# Binding an AraC family ligand-binding domain

The site on this AraC family ligand-binding domain protein from Streptomyces chrestomyceticus poses a mixed chemical problem. A binder must cover nonpolar side chains on strands and helices, satisfy the backbone of an exposed strand edge, and accommodate charged residues around the rim.

Target sequence: MTTADGWVRYWRDGDRPVEAMHAHFFDHVYPPHSHHSYSFAITDAGAQSFHCRGGTHTSGAGMVMAFNPAEVHDGWPAADLGYRYRIMHIGPSVVSDMISDATEGRTGALPLFPDTPY

Starting binder, 86 residues: MKIVKMDDKVQELLKLLVALLVLLAKKKKDKDDDEEFKQFIKALKKFIYNFFYLIGDPDDPDDDDDEKFRRIFEWAYRFRRRFFRR

A model of the two together, with the target as the first chain:
């Protein structure tokens, strides 16, 4: 999908809570928001700055961002060409099912990421 | 906007991602752990790029080699065995 602020490509699974987006935004600002999913992103070009867990961070080209479910974050451009990135949203049920399968049902705890970005 | 059904190959890649995420979450918040952490992040980056290639994203950065998929799947299998099934 092409917008006045750049472009967006979006995919979602028809059966499970898995979504993916590849976007380039020139001037787009995300207000504070959260998801019911884990979110994992890599910045392709430019840079995005964001608040998360009381800190301010910047993800430039080649850096990975990770957000826990329900974790509040925002986003704004941190380079002249904005930011281009790929992001996946994976529902906690998908994560917990795969963990349970890998451990033969012995674990129920969902992982929490201690920091972002990388 | 596209709506696609993610097939069995996408499912296997998601298992790798989950394994990587579990490993990352078990580490201390200190991401300065030397070579292992760098290799972990490198693998996660490669996974994200290959995931988007597999779902049909046209902006694939030099990732049209079918052999890469096999190496990633084998890496995911060995990784999962190493950290979840001792």

The minibinder lays its N-terminal tail along target Tyr10 to Asp13 and covers the nonpolar surface mainly with helices 1 and 2. All structures and binding effects here are computed, not measured. Each variant makes replacements in the incumbent, the best binder so far, and is compared with it.

## Val4Ile/Ile48His

Val4Ile/Ile48His is classed as affinity-enhancing in the prediction. In the tail, Ile4 keeps valine's backbone hydrogen bond to target Arg12 and extends its side-chain contact from target Trp11 to Arg12 and Asp13. In helix 2, Ile48 touches only target Ile42, whereas histidine also reaches target Phe40, Arg86 and Met88 and hydrogen-bonds to the Arg86 backbone. A ring with polar nitrogens plausibly suits this mix of greasy side chains and exposed backbone. Both replacements carry forward.

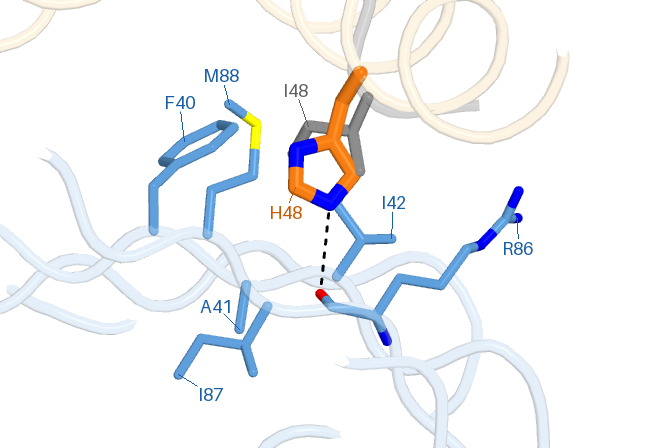
Ile48His near target Phe40, Ile42, Arg86 and Met88, with the old side chain gray, the new one orange and target residues blue. Only one of the repeated predictions is pictured each time, with dashes for its possible hydrogen bonds; some don't hold up in repeat predictions, and the text doesn't count them.

## Ile4Val/Arg85Lys

The Ile4Val/Arg85Lys change seems to hurt predicted binding. Valine gives up the added side-chain contacts with target Arg12 and Asp13. In helix 3, Arg85 only grazes target Arg106, and lysine finds no lasting partner. The smaller side chain at position 4 is the likelier cause, though it is not isolated. The incumbent stays.

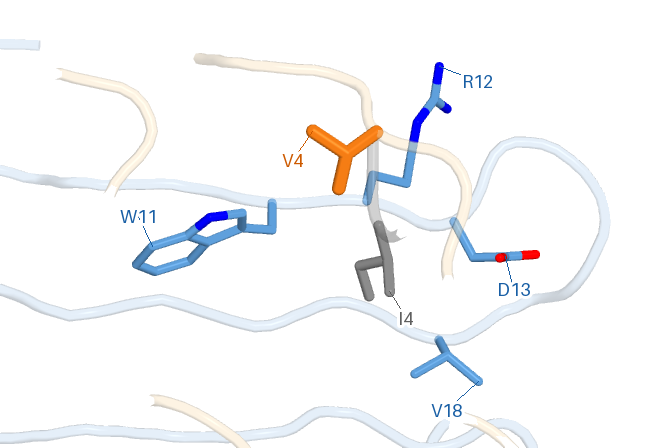
Ile4Val beside target Trp11, Arg12, Asp13 and Val18.

## Leu17Phe/Leu21Ala/Val22Ala/Leu24Phe

Per the model, Leu17Phe/Leu21Ala/Val22Ala/Leu24Phe probably enhances recognition of the target. All lie in helix 1. Phe17 adds target Phe40 and Ile90 to leucine's Met88 contact. Ala21 still meets target Phe40 and Phe113, and Ala22 retains target Ile99 while gaining Pro111. Phe24 keeps target Tyr118 but loses Phe113. Small residues between large rings may let the helix settle closer. The whole set carries forward.

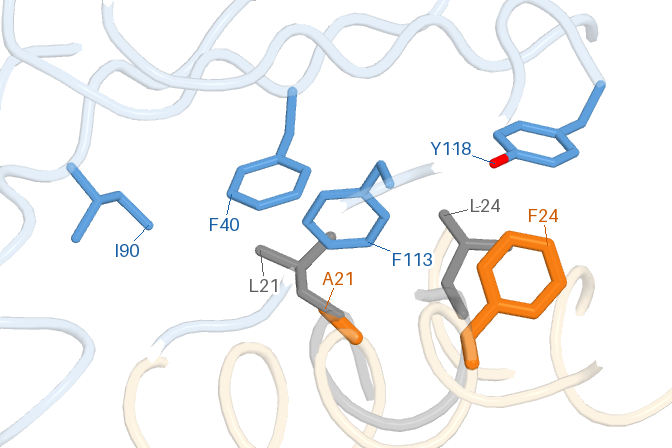
Leu21Ala and Leu24Phe with target Phe40, Ile90, Phe113 and Tyr118.

## Lys2Glu/Ile4Leu/Phe24Glu/Phe51Leu

Lys2Glu/Ile4Leu/Phe24Glu/Phe51Leu is predicted to be strongly affinity-reducing, and the binder cannot be placed reliably. In the incumbent, Lys2 and Ile4 pair with the target's strand edge, Phe24 rests against target Tyr118, and Phe51 covers target Met88. Trading a ring for a carboxylate probably costs nonpolar contact, but any of the replacements could contribute. None is kept.

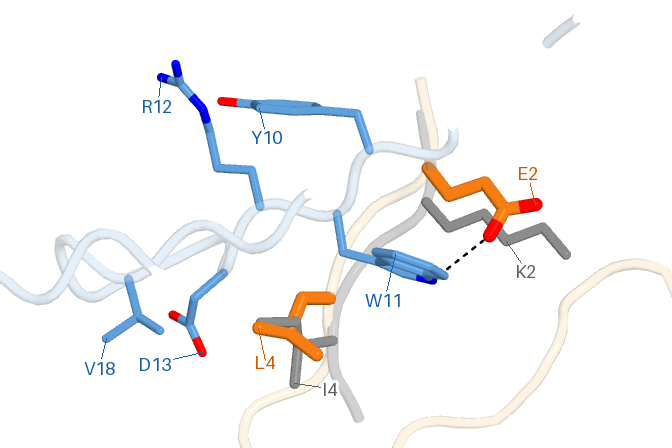
Ile4Leu and Lys2Glu along target Tyr10, Trp11, Arg12 and Asp13.

## Met1Ile/Lys15Gly/Ala21Glu/Arg80Tyr

The Met1Ile/Lys15Gly/Ala21Glu/Arg80Tyr change seems to hurt badly, leaving no trustworthy modelled complex. Glycine removes the Lys15 salt bridge to target Asp101 and may loosen helix 1, while Glu21 would put charge against target Phe40 and Phe113. Met1's contacts with target Tyr10 and Arg12, and Arg80's with target Ala102, are also at stake. The incumbent stands.

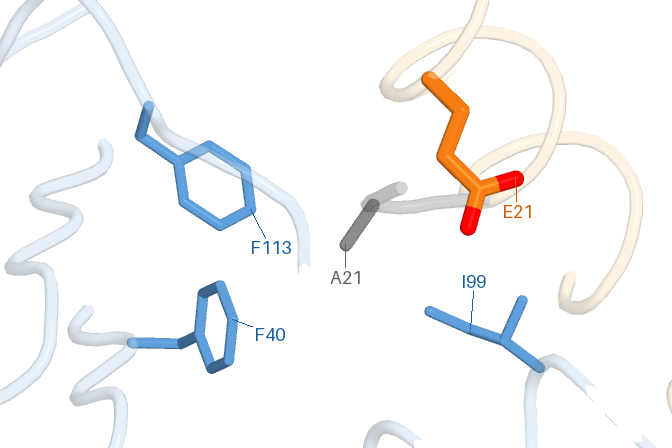
Ala21Glu, laid onto the earlier design's pose, near target Phe40, Ile99 and Phe113.

## Tyr49Trp/Asp59Gly

Per the model, Tyr49Trp/Asp59Gly probably leaves recognition about the same. Trp49 in helix 2 keeps tyrosine's contact with target Arg86 but loses Ile42. In the following loop, glycine forfeits Asp59's salt bridge to target Arg9 and its contact with His22. That bridge appears dispensable, perhaps because water competes for exposed charges. The incumbent is retained.

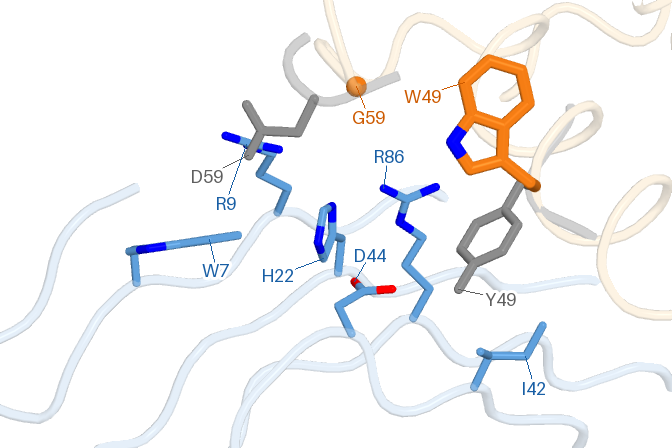
Tyr49Trp and Asp59Gly with target Arg9, His22, Ile42 and Arg86.

## Ile4Tyr/Phe17Met/Lys29Phe/Asp59Gln

Ile4Tyr/Phe17Met/Lys29Phe/Asp59Gln is computed to be affinity-reducing. Tyr4 still hydrogen-bonds through its backbone, but its side chain holds only target Trp11. Met17 retains target Met88 while losing Phe40 and Ile90. Phe29 and Gln59 give up salt bridges to target Asp115 and Arg9, respectively. The Arg9 bridge has already seemed expendable, so thinner packing at positions 4 and 17 is a reasonable suspect. Nothing carries forward.

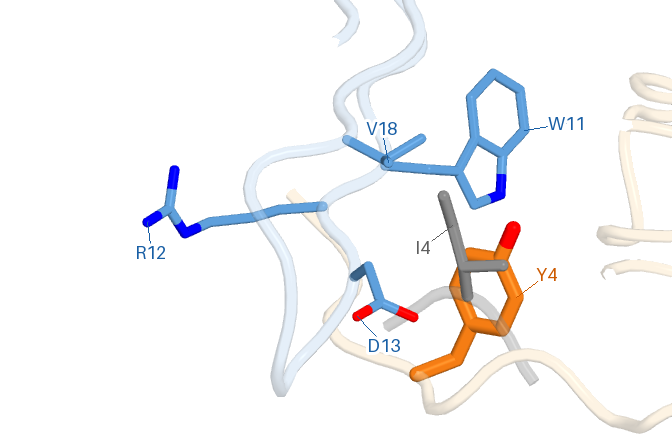
Ile4Tyr beside target Trp11, Arg12, Asp13 and Val18.

## Leu14Asp/Ala21Ile

The Leu14Asp/Ala21Ile change seems to hurt greatly, and no dependable binding mode is predicted. Aspartate would bring charge to the spot where Leu14 covers target Val18 and Met98. Position 21 faces target Phe40 and Phe113 and has accommodated leucine, so any trouble with isoleucine may lie in its branching next to the helix backbone more than its size. The variant is dropped.

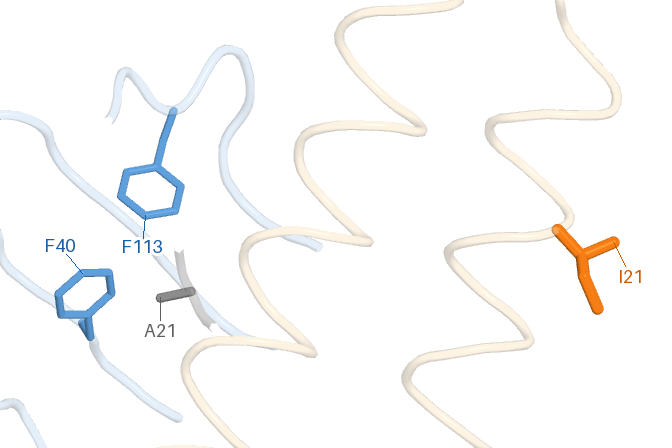
Ala21Ile, laid onto the earlier design's pose, near target Phe40 and Phe113.

## Lys15Phe/Ile55Asn

Per the model, Lys15Phe/Ile55Asn probably impairs recognition severely, with the binder's position left uncertain. Lys15 lies against target Met98 and pairs its charge with target Asp101, a pairing that phenylalanine cannot make. Asparagine offers less nonpolar surface where Ile55, at the end of helix 2, meets target Trp11. Either loss could matter, and the incumbent remains.

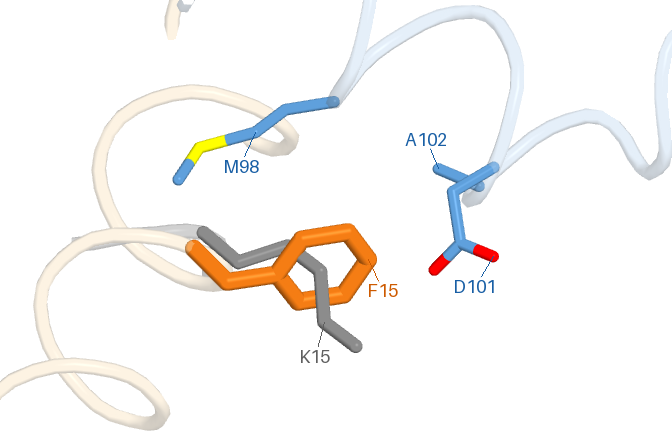
Lys15Phe beside target Met98, Asp101 and Ala102.

## Ile3Glu/Lys29Asn/Gly56Glu/Arg80Val

Ile3Glu/Lys29Asn/Gly56Glu/Arg80Val is predicted to be affinity-enhancing. Where glycine only brushes target Trp11, Glu56 lies against it and hydrogen-bonds to target His22, taking over contacts from binder Asp57. Glu3, like isoleucine, makes only glancing contact near target Arg12. Asn29 loses the salt bridge to target Asp115, and Val80 the hydrogen bond to the target Ala102 backbone. Glu56 offers the clearest explanation, without being isolated, and all four carry forward.

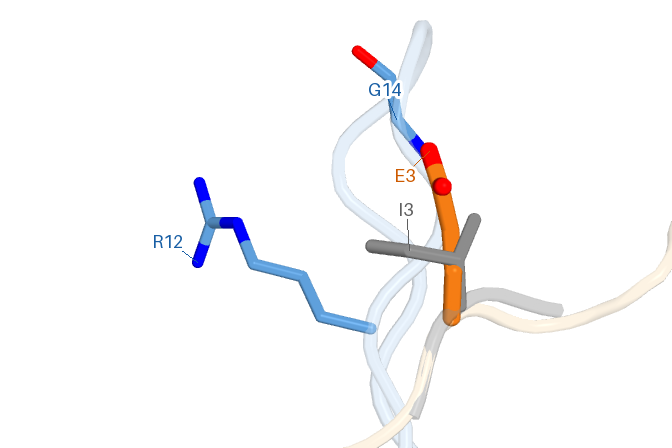
Ile3Glu near target Arg12 and Gly14.

## Lys15Gln/Phe17Leu/Phe37Leu/Tyr77Trp

The Lys15Gln/Phe17Leu/Phe37Leu/Tyr77Trp change seems to hurt predicted binding considerably. Gln15 loses lysine's contacts, including the bridge to target Asp101, and Leu17 leaves target Phe40 and Met88 for Met98. Leu37 adds target Phe113 and Pro114 to its Tyr118 contact, and Trp77 reaches target Asp97 and Met98, which tyrosine does not. These gains apparently cannot offset the losses along helix 1. The incumbent stays.

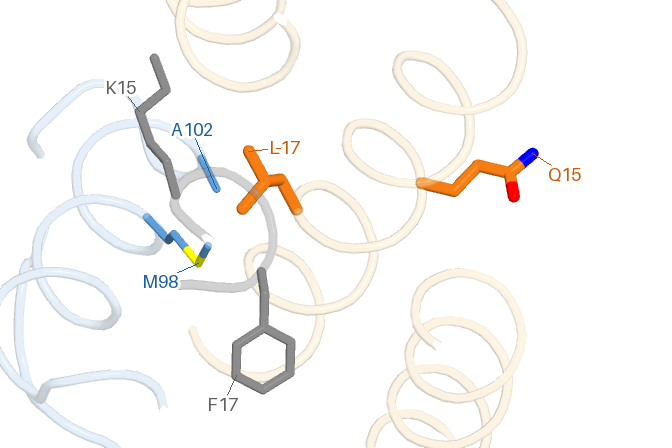
Lys15Gln and Phe17Leu near target Met98 and Ala102, with the old binder laid onto the new pose.

## Ile4Leu/Met6Arg

Per the model, Ile4Leu/Met6Arg probably impairs recognition sharply. The binder shifts: Leu4 loses isoleucine's hold on target Trp11 to Asp13 and Val18, Arg6 loses methionine's contact with target Asp13, and binder Lys2 no longer pairs with target Tyr10. Leucine lacks the β-branching that favors extended strands, which may help explain the tail's release, though Arg6 could also be responsible. Neither is kept.

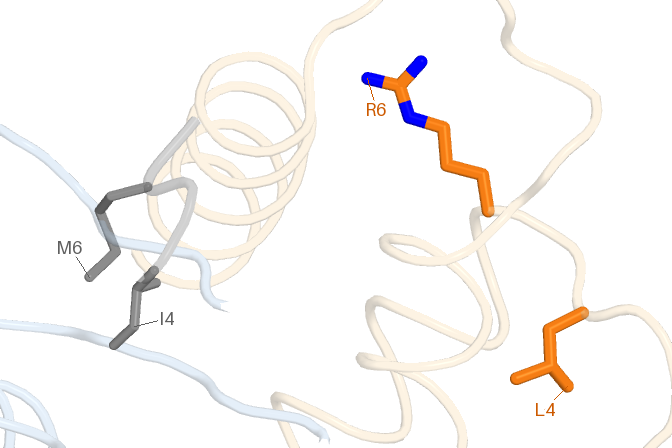
Ile4Leu and Met6Arg, with the old binder laid onto the new pose and no target residue close enough to draw.

## Ile41Leu/Phe79Leu

Ile41Leu/Phe79Leu is classed as affinity-enhancing in the prediction. Position 41 in helix 2 touches target Tyr118 before and after, and position 79 in helix 3 has no lasting target contact either way. Nearby, binder Lys28 gains a salt bridge to target Asp115, and binder Asn29 a hydrogen bond to the target Leu112 backbone. The replaced residues' own contacts do not explain the gain, so the helices may be repacking. Both replacements carry forward.

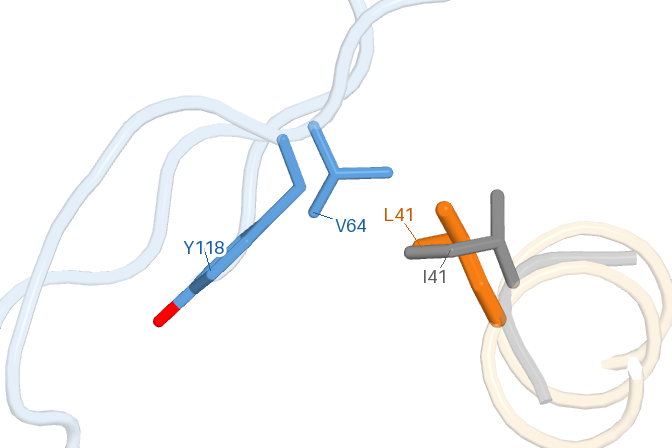
Ile41Leu with target Val64 and Tyr118.

## Leu14Ile/Lys28Ile/Phe51Trp/Val80Phe

The Leu14Ile/Lys28Ile/Phe51Trp/Val80Phe change seems to hurt heavily, and the model settles on no credible complex. Ile28 cannot keep lysine's bridge to target Asp115. Ile14 alters the shape facing target Val18 and Met98, while Trp51 may crowd target Met88. Phe80 adds bulk where valine skims target Ala102 and Thr103. The causes cannot be separated, and the incumbent stands.

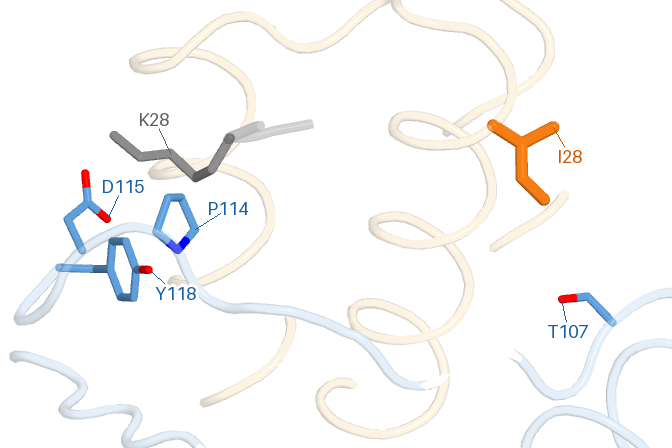
Lys28Ile, laid onto the earlier design's pose, near target Pro114, Asp115 and Tyr118.

## Ile4Phe/Leu14Ser

Per the model, Ile4Phe/Leu14Ser probably impairs recognition greatly. The binder moves, neither new residue holds the target, and binder Lys2 loses its backbone pairing with target Tyr10. In the incumbent, Ile4 and Leu14 both touch target Val18, so replacing them together may undo a shared nonpolar cluster that secures the tail. The variant is dropped.

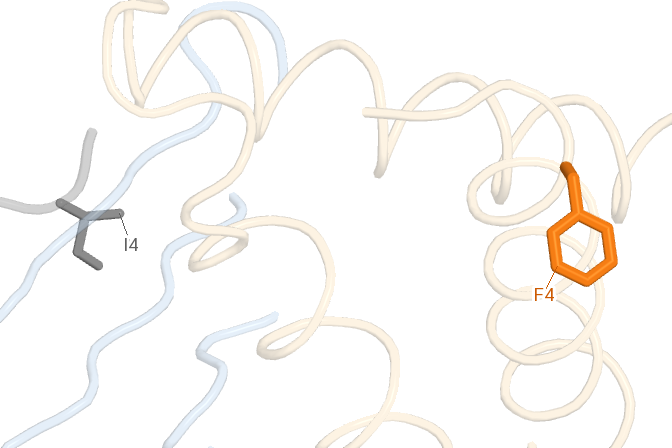
Ile4Phe, with the old binder laid onto the new pose and no target residue close enough to draw.

## Ala21Glu/Phe52Met/Glu56Tyr/Tyr77Lys

Ala21Glu/Phe52Met/Glu56Tyr/Tyr77Lys is computed to be strongly affinity-reducing, with no reliable placement. Phe52 spans target Trp11, Ala20 to His22 and Arg86 to Met88, a broad surface that flexible methionine may fill poorly. Glu21 again brings charge toward target Phe40, and Tyr56 removes the carboxylate that hydrogen-bonds to target His22. Tyr77 only grazes target Ala102, making its replacement a weaker suspect. None is kept.

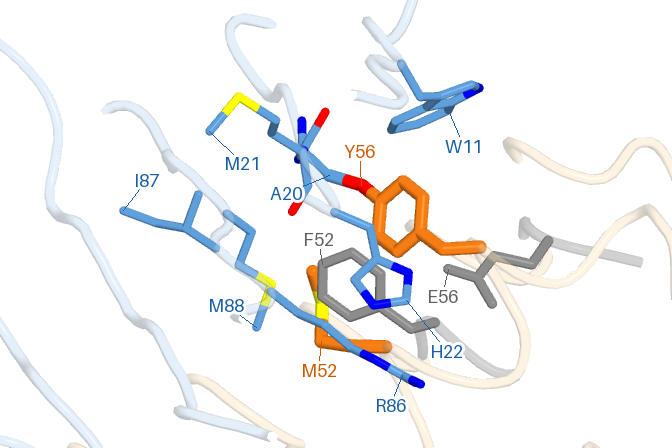
Phe52Met and Glu56Tyr with target Trp11, Ala20, His22, Arg86 and Met88.

## Leu14Tyr/Phe37Tyr

The Leu14Tyr/Phe37Tyr change seems to hurt predicted binding badly. Tyr37 meets target Tyr118 more firmly than phenylalanine does, but Tyr14 loses target Val18 and Met98. The binder shifts, and its tail loses the backbone bond to target Tyr10. Together with the aspartate, isoleucine and serine variants, this suggests that position 14 needs leucine's shape as well as its nonpolar character. The incumbent remains.

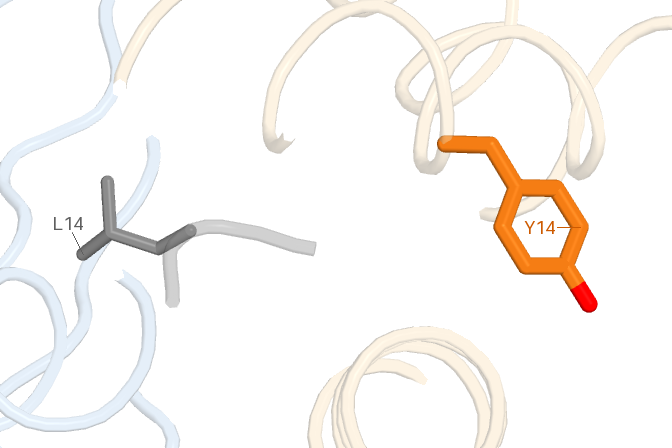
Leu14Tyr, with the old binder laid onto the new pose and no target residue close enough to draw.

## The resulting binder

The best design overall is the Ile41Leu/Phe79Leu variant, which also inherits Val4Ile/Ile48His, Leu17Phe/Leu21Ala/Val22Ala/Leu24Phe and Ile3Glu/Lys29Asn/Gly56Glu/Arg80Val. It is predicted to bind far better than the starting design, with a confidently modelled interface.

Final sequence: MKEIKMDDKVQELLKLFVALAALFAKKKNDKDDDEEFKQFLKALKKFHYNFFYLIEDPDDPDDDDDEKFRRIFEWAYRLVRRFFRR

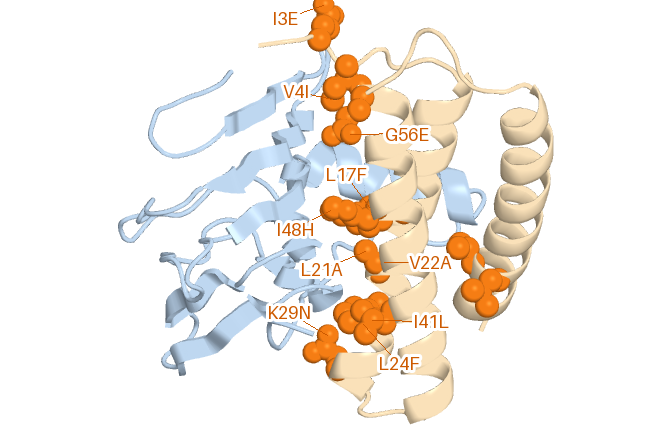
The final complex, with the target pale blue, the binder pale orange and side chains that differ from the start as orange spheres.

## What the target wants

The predictions favor a tail whose backbone pairs with target Tyr10 and Arg12, with β-branched isoleucine at binder position 4. Along helix 1, they favor Leu14 against target Val18 and Met98, Phe17 over target Phe40, Met88 and Ile90, small residues at 21 and 22, and Phe24 beside target Tyr118. Binder Lys15 and Lys28 supply positive charges for target Asp101 and Asp115.

In helix 2, the favored binder sets Phe52 across the target's strands and Phe51 against target Met88. Its polar side chains have defined partners: His48 bonds to the target Phe40 backbone, and Glu56 to target His22. Binder positions 49 and 59 appear more forgiving.

The predictions disfavor replacing Leu14 or Lys15, putting leucine or an aromatic ring at position 4, shrinking Phe17, and introducing charge at 21 or 24. Because every variant combines replacements, each of these preferences is an inference from the overall pattern.